Mutating a minibinder against an ImmA/IrrE family metallo-endopeptidase

The target was an ImmA/IrrE family metallo-endopeptidase from Oscillospiraceae, possibly a single domain of the protein. Its site consisted mainly of beta strands and adjoining loops, and the 93-residue minibinder met it chiefly through its first helix. All complexes here were modelled, so structures and outcomes alike were computed, not measured.

Target sequence: MDKRDIEKNVNIMLERYGYSQEHDNYIDIVDFVRKLGFSVGSAELEDNDDGFLIVQPNGVDGLNDRIIGVNSKRSYEFKRFIIAHEFAHFILHYKGGSAYLHRENKKGKNEEENEADYYAANLIMPKNSFLREYNNLKNSGLENNAIGVQLASIYKVPLESALRRISEVIDIQAPKAHFGY

Starting binder: MSEEEREEEERNFKIYAALYQIMRKLGIPIDSVVIQYGPGPPKGVYYLLVKLLISKDGDLKEAEESAKKLKEAIKKNPEFKDVEVEVKIERLE

Here is the predicted structure of the unmutated complex.
């Protein structure tokens, strides 16, 4: 799925949730995925393990077990991104079957991880909402670094994620990020 | 969501998280398994089946050792005290 298809899919999901890109900024990502039938919890994982996705197709009562786990050692802001990232794997990379088990590995760049990162960024920092908040802050006279700090606070994401999103949404020439989103 | 549904969700999460961590610690490839977990008769008893998938050229003896280690680790973990556990090997065609 290319970037345009990812953006289109995310925008449909946001609209169905009731998220307004004209008026809203951050999204309650836990509530969002729970309304789509996911369980979300945290557990202490190994230091190099950010989270996991488990999908088990229906049992007797016709429900999938769709479980997102996040490492309890991560910051609140990073946990929000992890949840969106694991949800993206369900949308983009789960192909059906009796079970699916995904583990977020180290930062080896591969196509599926890049797609999940882009989907997650669009879900948690929606393009038109983010552009609107950026312009409001720029019109208030803030410098770019200060804008990034404020956007990270508004969208409840890590600073590096907000800075990368500025490059993606405002700057056509996005630099290579030092982090996996 | 009812209180009973929330308690069941929390119970299921604890089981899946514990299984995930056991498999990681044992070095069992997580993407090489099929997991089936759910209630069965009688009420209050849960069943866990883990199928370790191996290719048609896969080393059966190695897979049998992994299955044995996995089952033993699950049985020792208190999160599984009310769970009937079976670990099987399935060779892909």

The first mutant changed glutamine 21 to lysine and serine 66 to arginine, and was superior to the start by the score. On the binder's first helix, Lys21 kept glutamine's packing against the target's Leu45 and added a hydrogen bond to the Glu44 backbone. Position 66, on the second helix, made no lasting contact either way. Lysine seemed the likelier contributor, though it was not tested alone. Both mutations were carried into the current lead.

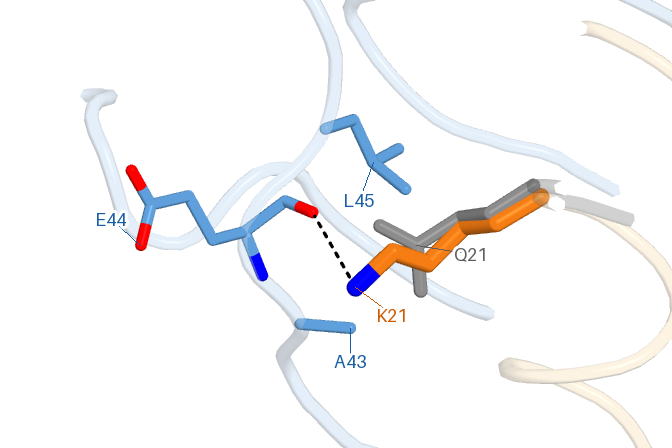
Glutamine 21 to lysine beside the target's Ala43, Glu44 and Leu45, with the old side chain gray, the new one orange and target residues blue. Dashes in these pictures mark polar contacts in a single prediction; the description keeps to bonds found in a majority of the models.

Glutamate 9 to tyrosine with arginine 24 to isoleucine was far inferior, and gave no reliable model of the complex. Glu9 had hydrogen-bonded to the target's Ser39, and Arg24 had formed a salt bridge with its Asp49. Polar contacts at both ends of the helix were replaced together, so neither could be singled out.

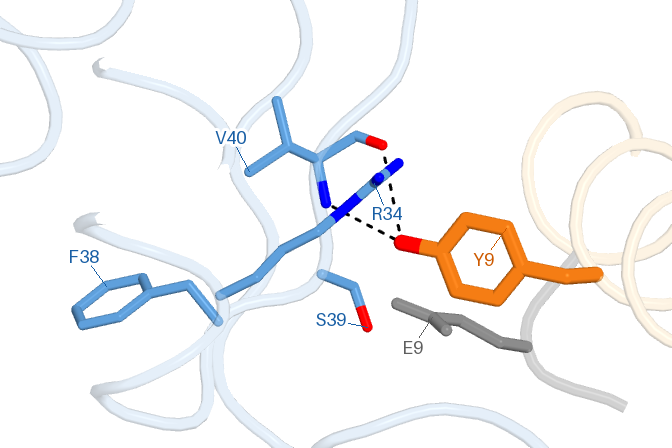
Glutamate 9 to tyrosine near the target's Arg34, Ser39 and Val40.

Isoleucine 30 to leucine left the score essentially unchanged. Either isomer of this loop residue rested against the target's Leu101. The binder's Tyr16 lost its hydrogen bond to the target's Gln56, at no evident cost. The current lead stayed.

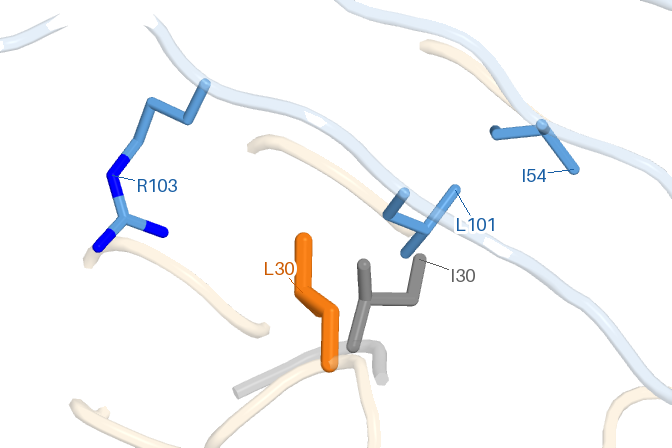
Isoleucine 30 to leucine near the target's Ile54, Leu101 and Arg103.

With phenylalanine 13 to leucine, the mutant was far inferior and could not be placed with confidence. The ring, on the first helix, had covered the target's Gly41, Ser42, Ala43, Phe52, Ile67 and Gly69. Glycines leave backbone exposed, and a flat ring probably covered that surface better than a branched side chain could.

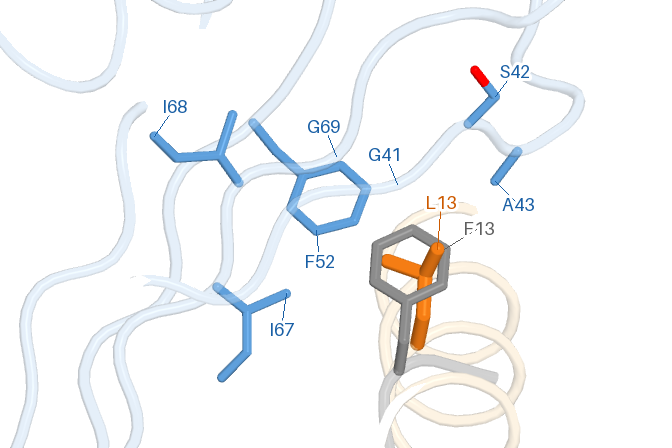
Phenylalanine 13 to leucine among the target's Gly41, Ala43, Phe52, Ile67 and Gly69.

Phenylalanine 13 to alanine plus tyrosine 20 to phenylalanine also scored as far inferior, with no dependable pose. Tyr20 had lain against the target's Leu45, Asp49 and Phe52, hydrogen-bonding to Asp49. Losing the ring at 13 might have sufficed, so the value of Tyr20's hydroxyl remained open.

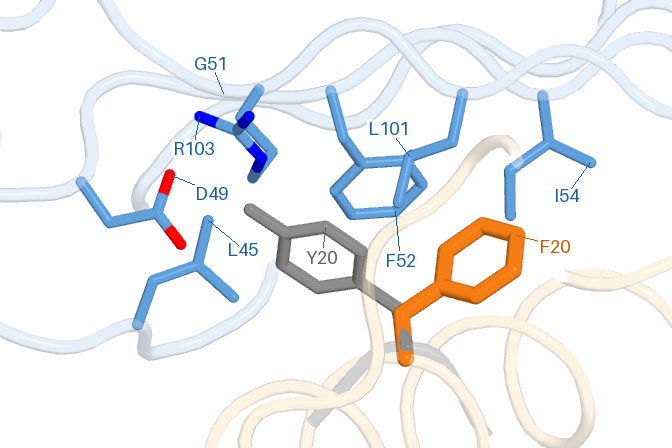
Tyrosine 20 to phenylalanine, laid onto the earlier design's pose, near the target's Leu45, Asp49 and Phe52.

Tyrosine 16 to phenylalanine scored level with the current lead and was not kept. The ring still contacted the target's Ile54, Gln56 and Ile67, but the hydrogen bonds to Gln56 and Asp65 were gone, and the binder's Arg24 now sat near the like-charged target Arg103. The hydroxyl appeared dispensable.

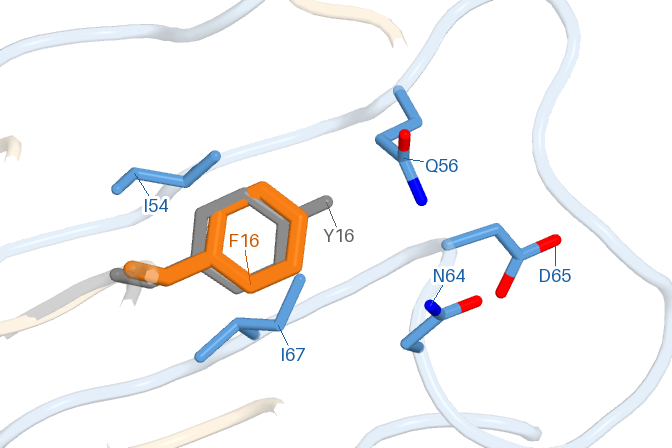
Tyrosine 16 to phenylalanine beside the target's Ile54, Gln56, Asp65 and Ile67.

Changing tyrosine 16 to leucine made the design far inferior by the score, and its placement became uncertain. Since phenylalanine had been tolerated, the aromatic ring was probably what suited the target's Ile54 and Ile67; hydrophobicity alone was not enough.

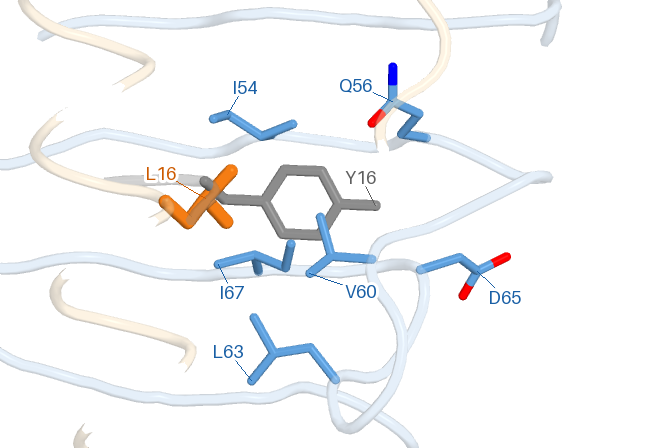
Tyrosine 16 to leucine near the target's Ile54, Gln56, Asp65 and Ile67.

The mutant pairing tyrosine 16 to phenylalanine with arginine 24 to tryptophan was inferior. Phe16 now contacted only the target's Ile67, while Trp24 leaned on Asp49 without pairing with its charge. As Phe16 alone had been neutral, the mutation at 24 was implicated, plausibly through the lost salt bridge.

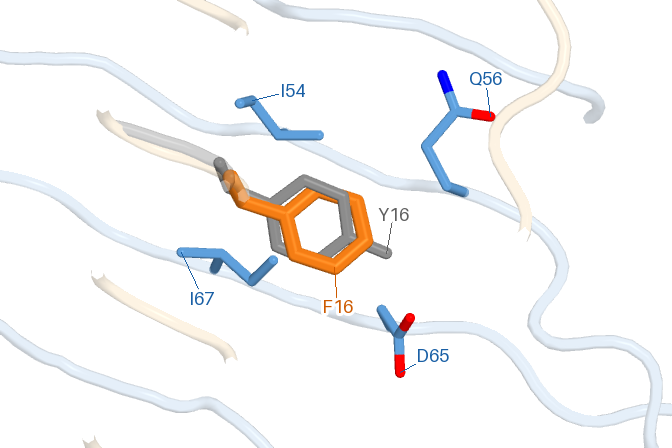
Tyrosine 16 to phenylalanine beside the target's Ile54, Gln56 and Ile67.

Alanine 17 to tyrosine proved far inferior. Alanine had only grazed the target's Ala43 and Phe52, whereas tyrosine reached Leu45, Asp49 and Phe52 and hydrogen-bonded to Asp49 and the Glu46 backbone. But the binder shifted, and although its Met1 and Phe13 gained contacts, its Tyr20 lost hold of Leu45 and Asp49. The new ring apparently displaced its neighbour.

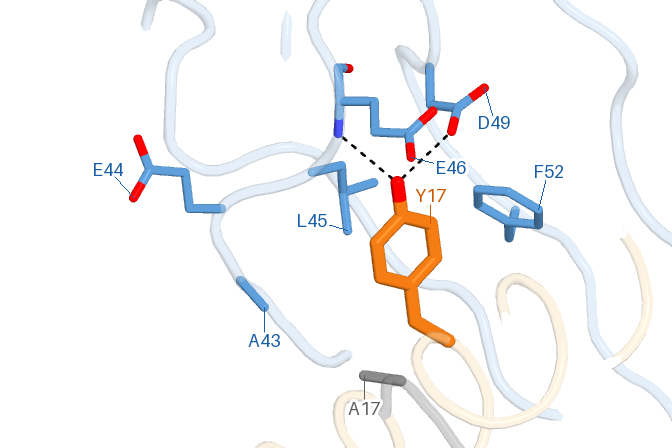
Alanine 17 to tyrosine near the target's Leu45, Glu46, Asp49 and Phe52.

By the score, alanine 17 to isoleucine was likewise far inferior, and no convincing complex emerged. The gap between the helix and the target's Ala43 and Phe52 was probably too tight for this side chain.

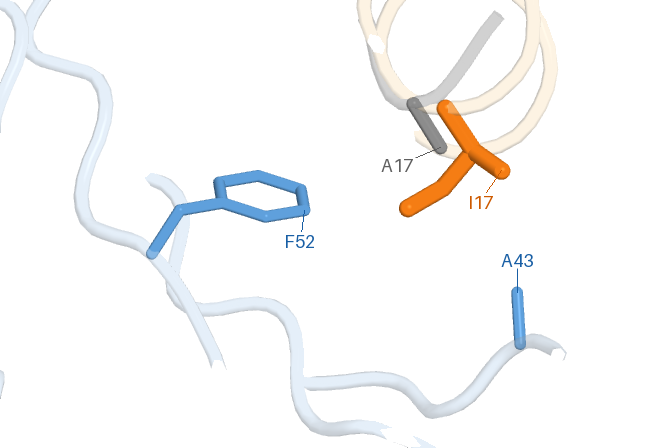
Alanine 17 to isoleucine facing the target's Ala43 and Phe52.

Combining alanine 17 to isoleucine with arginine 24 to glutamate gave a far inferior mutant, again without a trustworthy pose. Glutamate would set a negative charge beside the target's Asp49, but Ile17 had done comparable damage alone, masking any effect of the reversal.

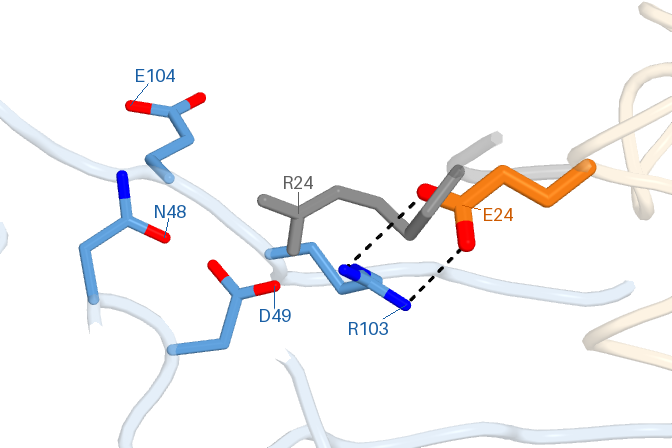
Arginine 24 to glutamate near the target's Asp49, Arg103 and Glu104.

Phenylalanine 13 to tyrosine with isoleucine 30 to tyrosine came out far inferior, its position on the target unresolved. A hydroxyl might not have fitted over the target's Gly41 and Gly69, or a ring might have crowded its Leu101; the pairing could not distinguish these.

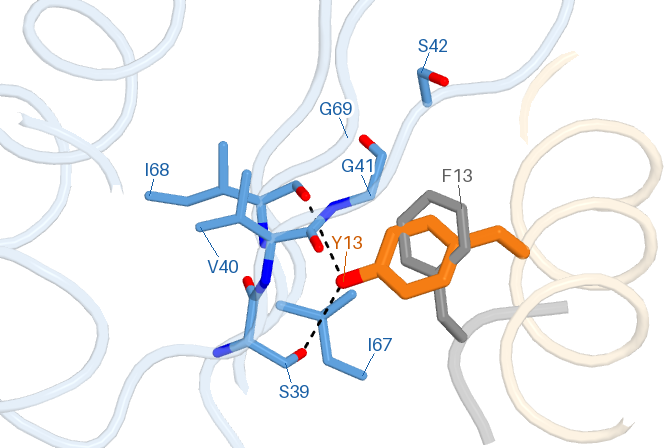
Phenylalanine 13 to tyrosine over the target's Gly41, Ser42, Ile67 and Gly69.

Glutamine 36 to histidine, on the binder's first strand, made no appreciable difference to the score and was not adopted. A backbone hydrogen bond to the target's Gln56 gave way to glancing contact with Gln56 and Pro57. The binder's Lys21 also lost its bond to the target's Glu44, suggesting that neither bond was essential.

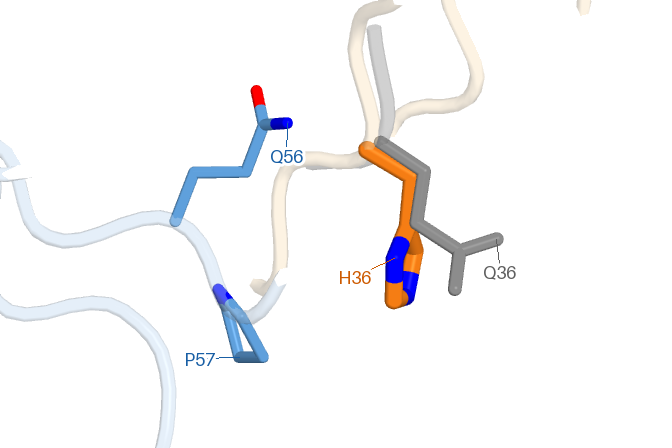
Glutamine 36 to histidine beside the target's Gln56 and Pro57.

Phenylalanine 13 to isoleucine together with valine 34 to isoleucine was inferior by the score. Ile13 contacted the target's Ser39, Val40, Gly41 and Ile67, giving up Ser42, Ala43, Phe52 and Gly69, while Ile34 on the strand pressed more fully against Ser98. The binder's Glu9 gained a bond to the Val40 backbone, and Tyr16 gained Phe52 but lost its Asp65 bond. The contacts did not settle why this cost less than leucine at 13.

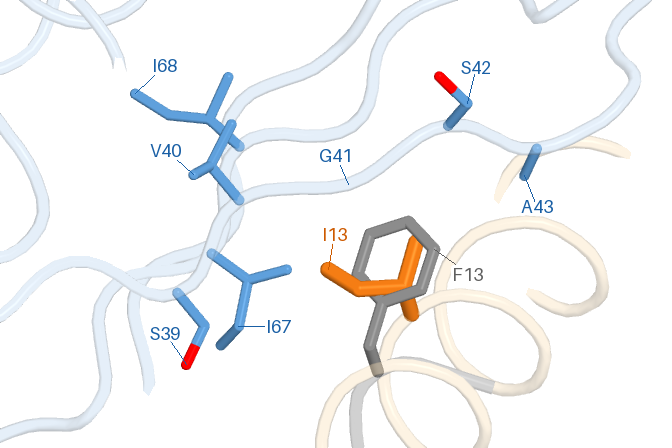
Phenylalanine 13 to isoleucine near the target's Ser39, Val40, Gly41 and Ile67.

Arginine 24 to glutamate with aspartate 31 to glutamate was far inferior, yielding no credible docking. The binder's loop residue Asp31 had no persistent target contact, so repulsion between Glu24 and the target's Asp49 was the likelier cause.

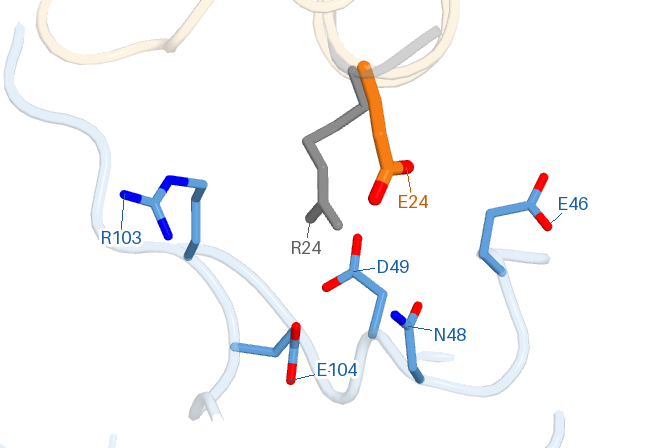
Arginine 24 to glutamate, laid onto the earlier design's pose, near the target's Asn48, Asp49 and Arg103.

Isoleucine 35 to proline was superior by the score and became the current lead. Isoleucine had touched the target's Gln56; proline instead nestled against Ile54, Ser98 and Tyr100, with a backbone hydrogen bond to Ser98. The binder's Leu19 now met Tyr100, Tyr16 made a backbone hydrogen bond with it, and Tyr20 bonded to the target's His102. Phe13 lost Phe52, and Tyr16 its bond to Asp65. The compact, rigid proline may have let the target's Tyr100 strand settle against the binder.

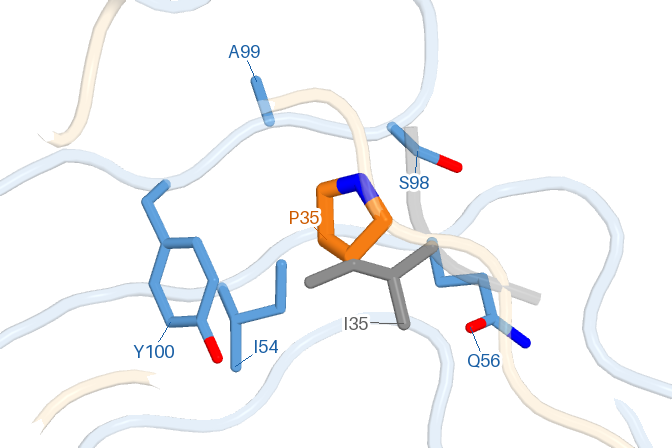
Isoleucine 35 to proline among the target's Ile54, Ser98 and Tyr100.

Alanine 17 to threonine with isoleucine 30 to leucine scored about even with the current lead, which was retained. Thr17 met the target's Phe52 as alanine had, and Leu30 kept Tyr100 and His102 but lost Leu101. The binder's Tyr20 added a backbone hydrogen bond with Tyr100. Threonine, smaller than isoleucine, seemed to fit, at least in this background.

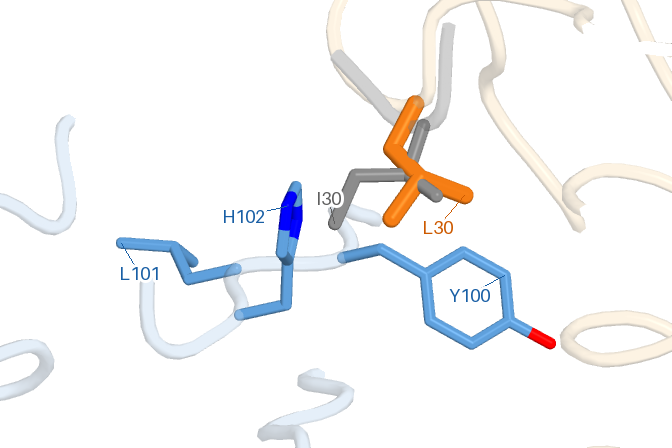
Isoleucine 30 to leucine beside the target's Tyr100, Leu101 and His102.

Tyrosine 16 to methionine plus valine 34 to glutamate gave an inferior score. Met16 preserved packing on the target's Ile54, Gln56 and Ile67 but not the hydrogen bonds to Gln56 and Tyr100, and Glu34 touched Ala99 as well as Ser98. The binder's Asn12 gained a bond to Gln56 and Phe13 regained Phe52, but Leu19 and Tyr20 left Tyr100, and Tyr20 lost its His102 bond. Either mutation could have loosened that region.

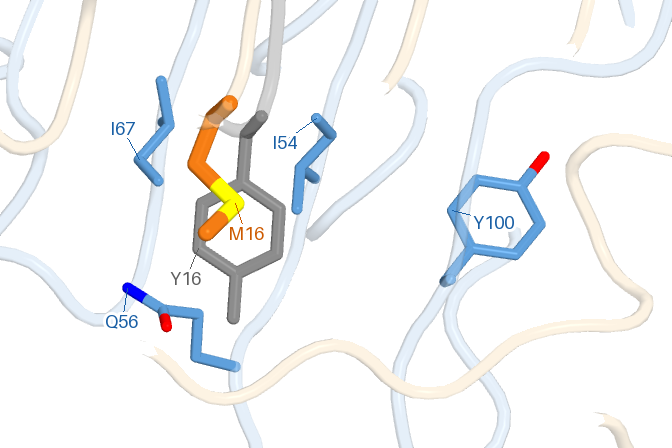
Tyrosine 16 to methionine near the target's Ile54, Gln56, Ile67 and Tyr100.

The best design overall carried glutamine 21 to lysine, isoleucine 35 to proline and serine 66 to arginine. It was far superior to the start by the score, and its interface was predicted with confidence.

Final binder: MSEEEREEEERNFKIYAALYKIMRKLGIPIDSVVPQYGPGPPKGVYYLLVKLLISKDGDLKEAEERAKKLKEAIKKNPEFKDVEVEVKIERLE

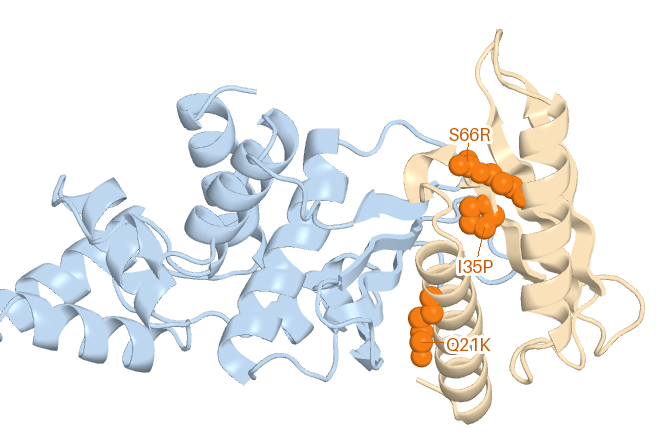
The whole final complex, with the target pale blue, the binder pale orange and side chains that differ from the start as orange spheres.

The predictions favored a helix presenting phenylalanine at 13 over the target's Gly41 and Gly69, an aromatic ring at 16 against Ile54 and Ile67, and a small residue at 17 facing Phe52. Further along, the favored design had tyrosine at 20 between the target's Asp49 and His102, lysine at 21 beside Glu44 and Leu45, and arginine at 24 paired with Asp49, though none of these three was varied alone. Proline was preferred at 35, joining the binder's Leu19, Met23 and Ile30 around the target's Tyr100. The models argued against aliphatic replacements at 13 or 16, bulk at 17, and removing or reversing the positive charge at 24.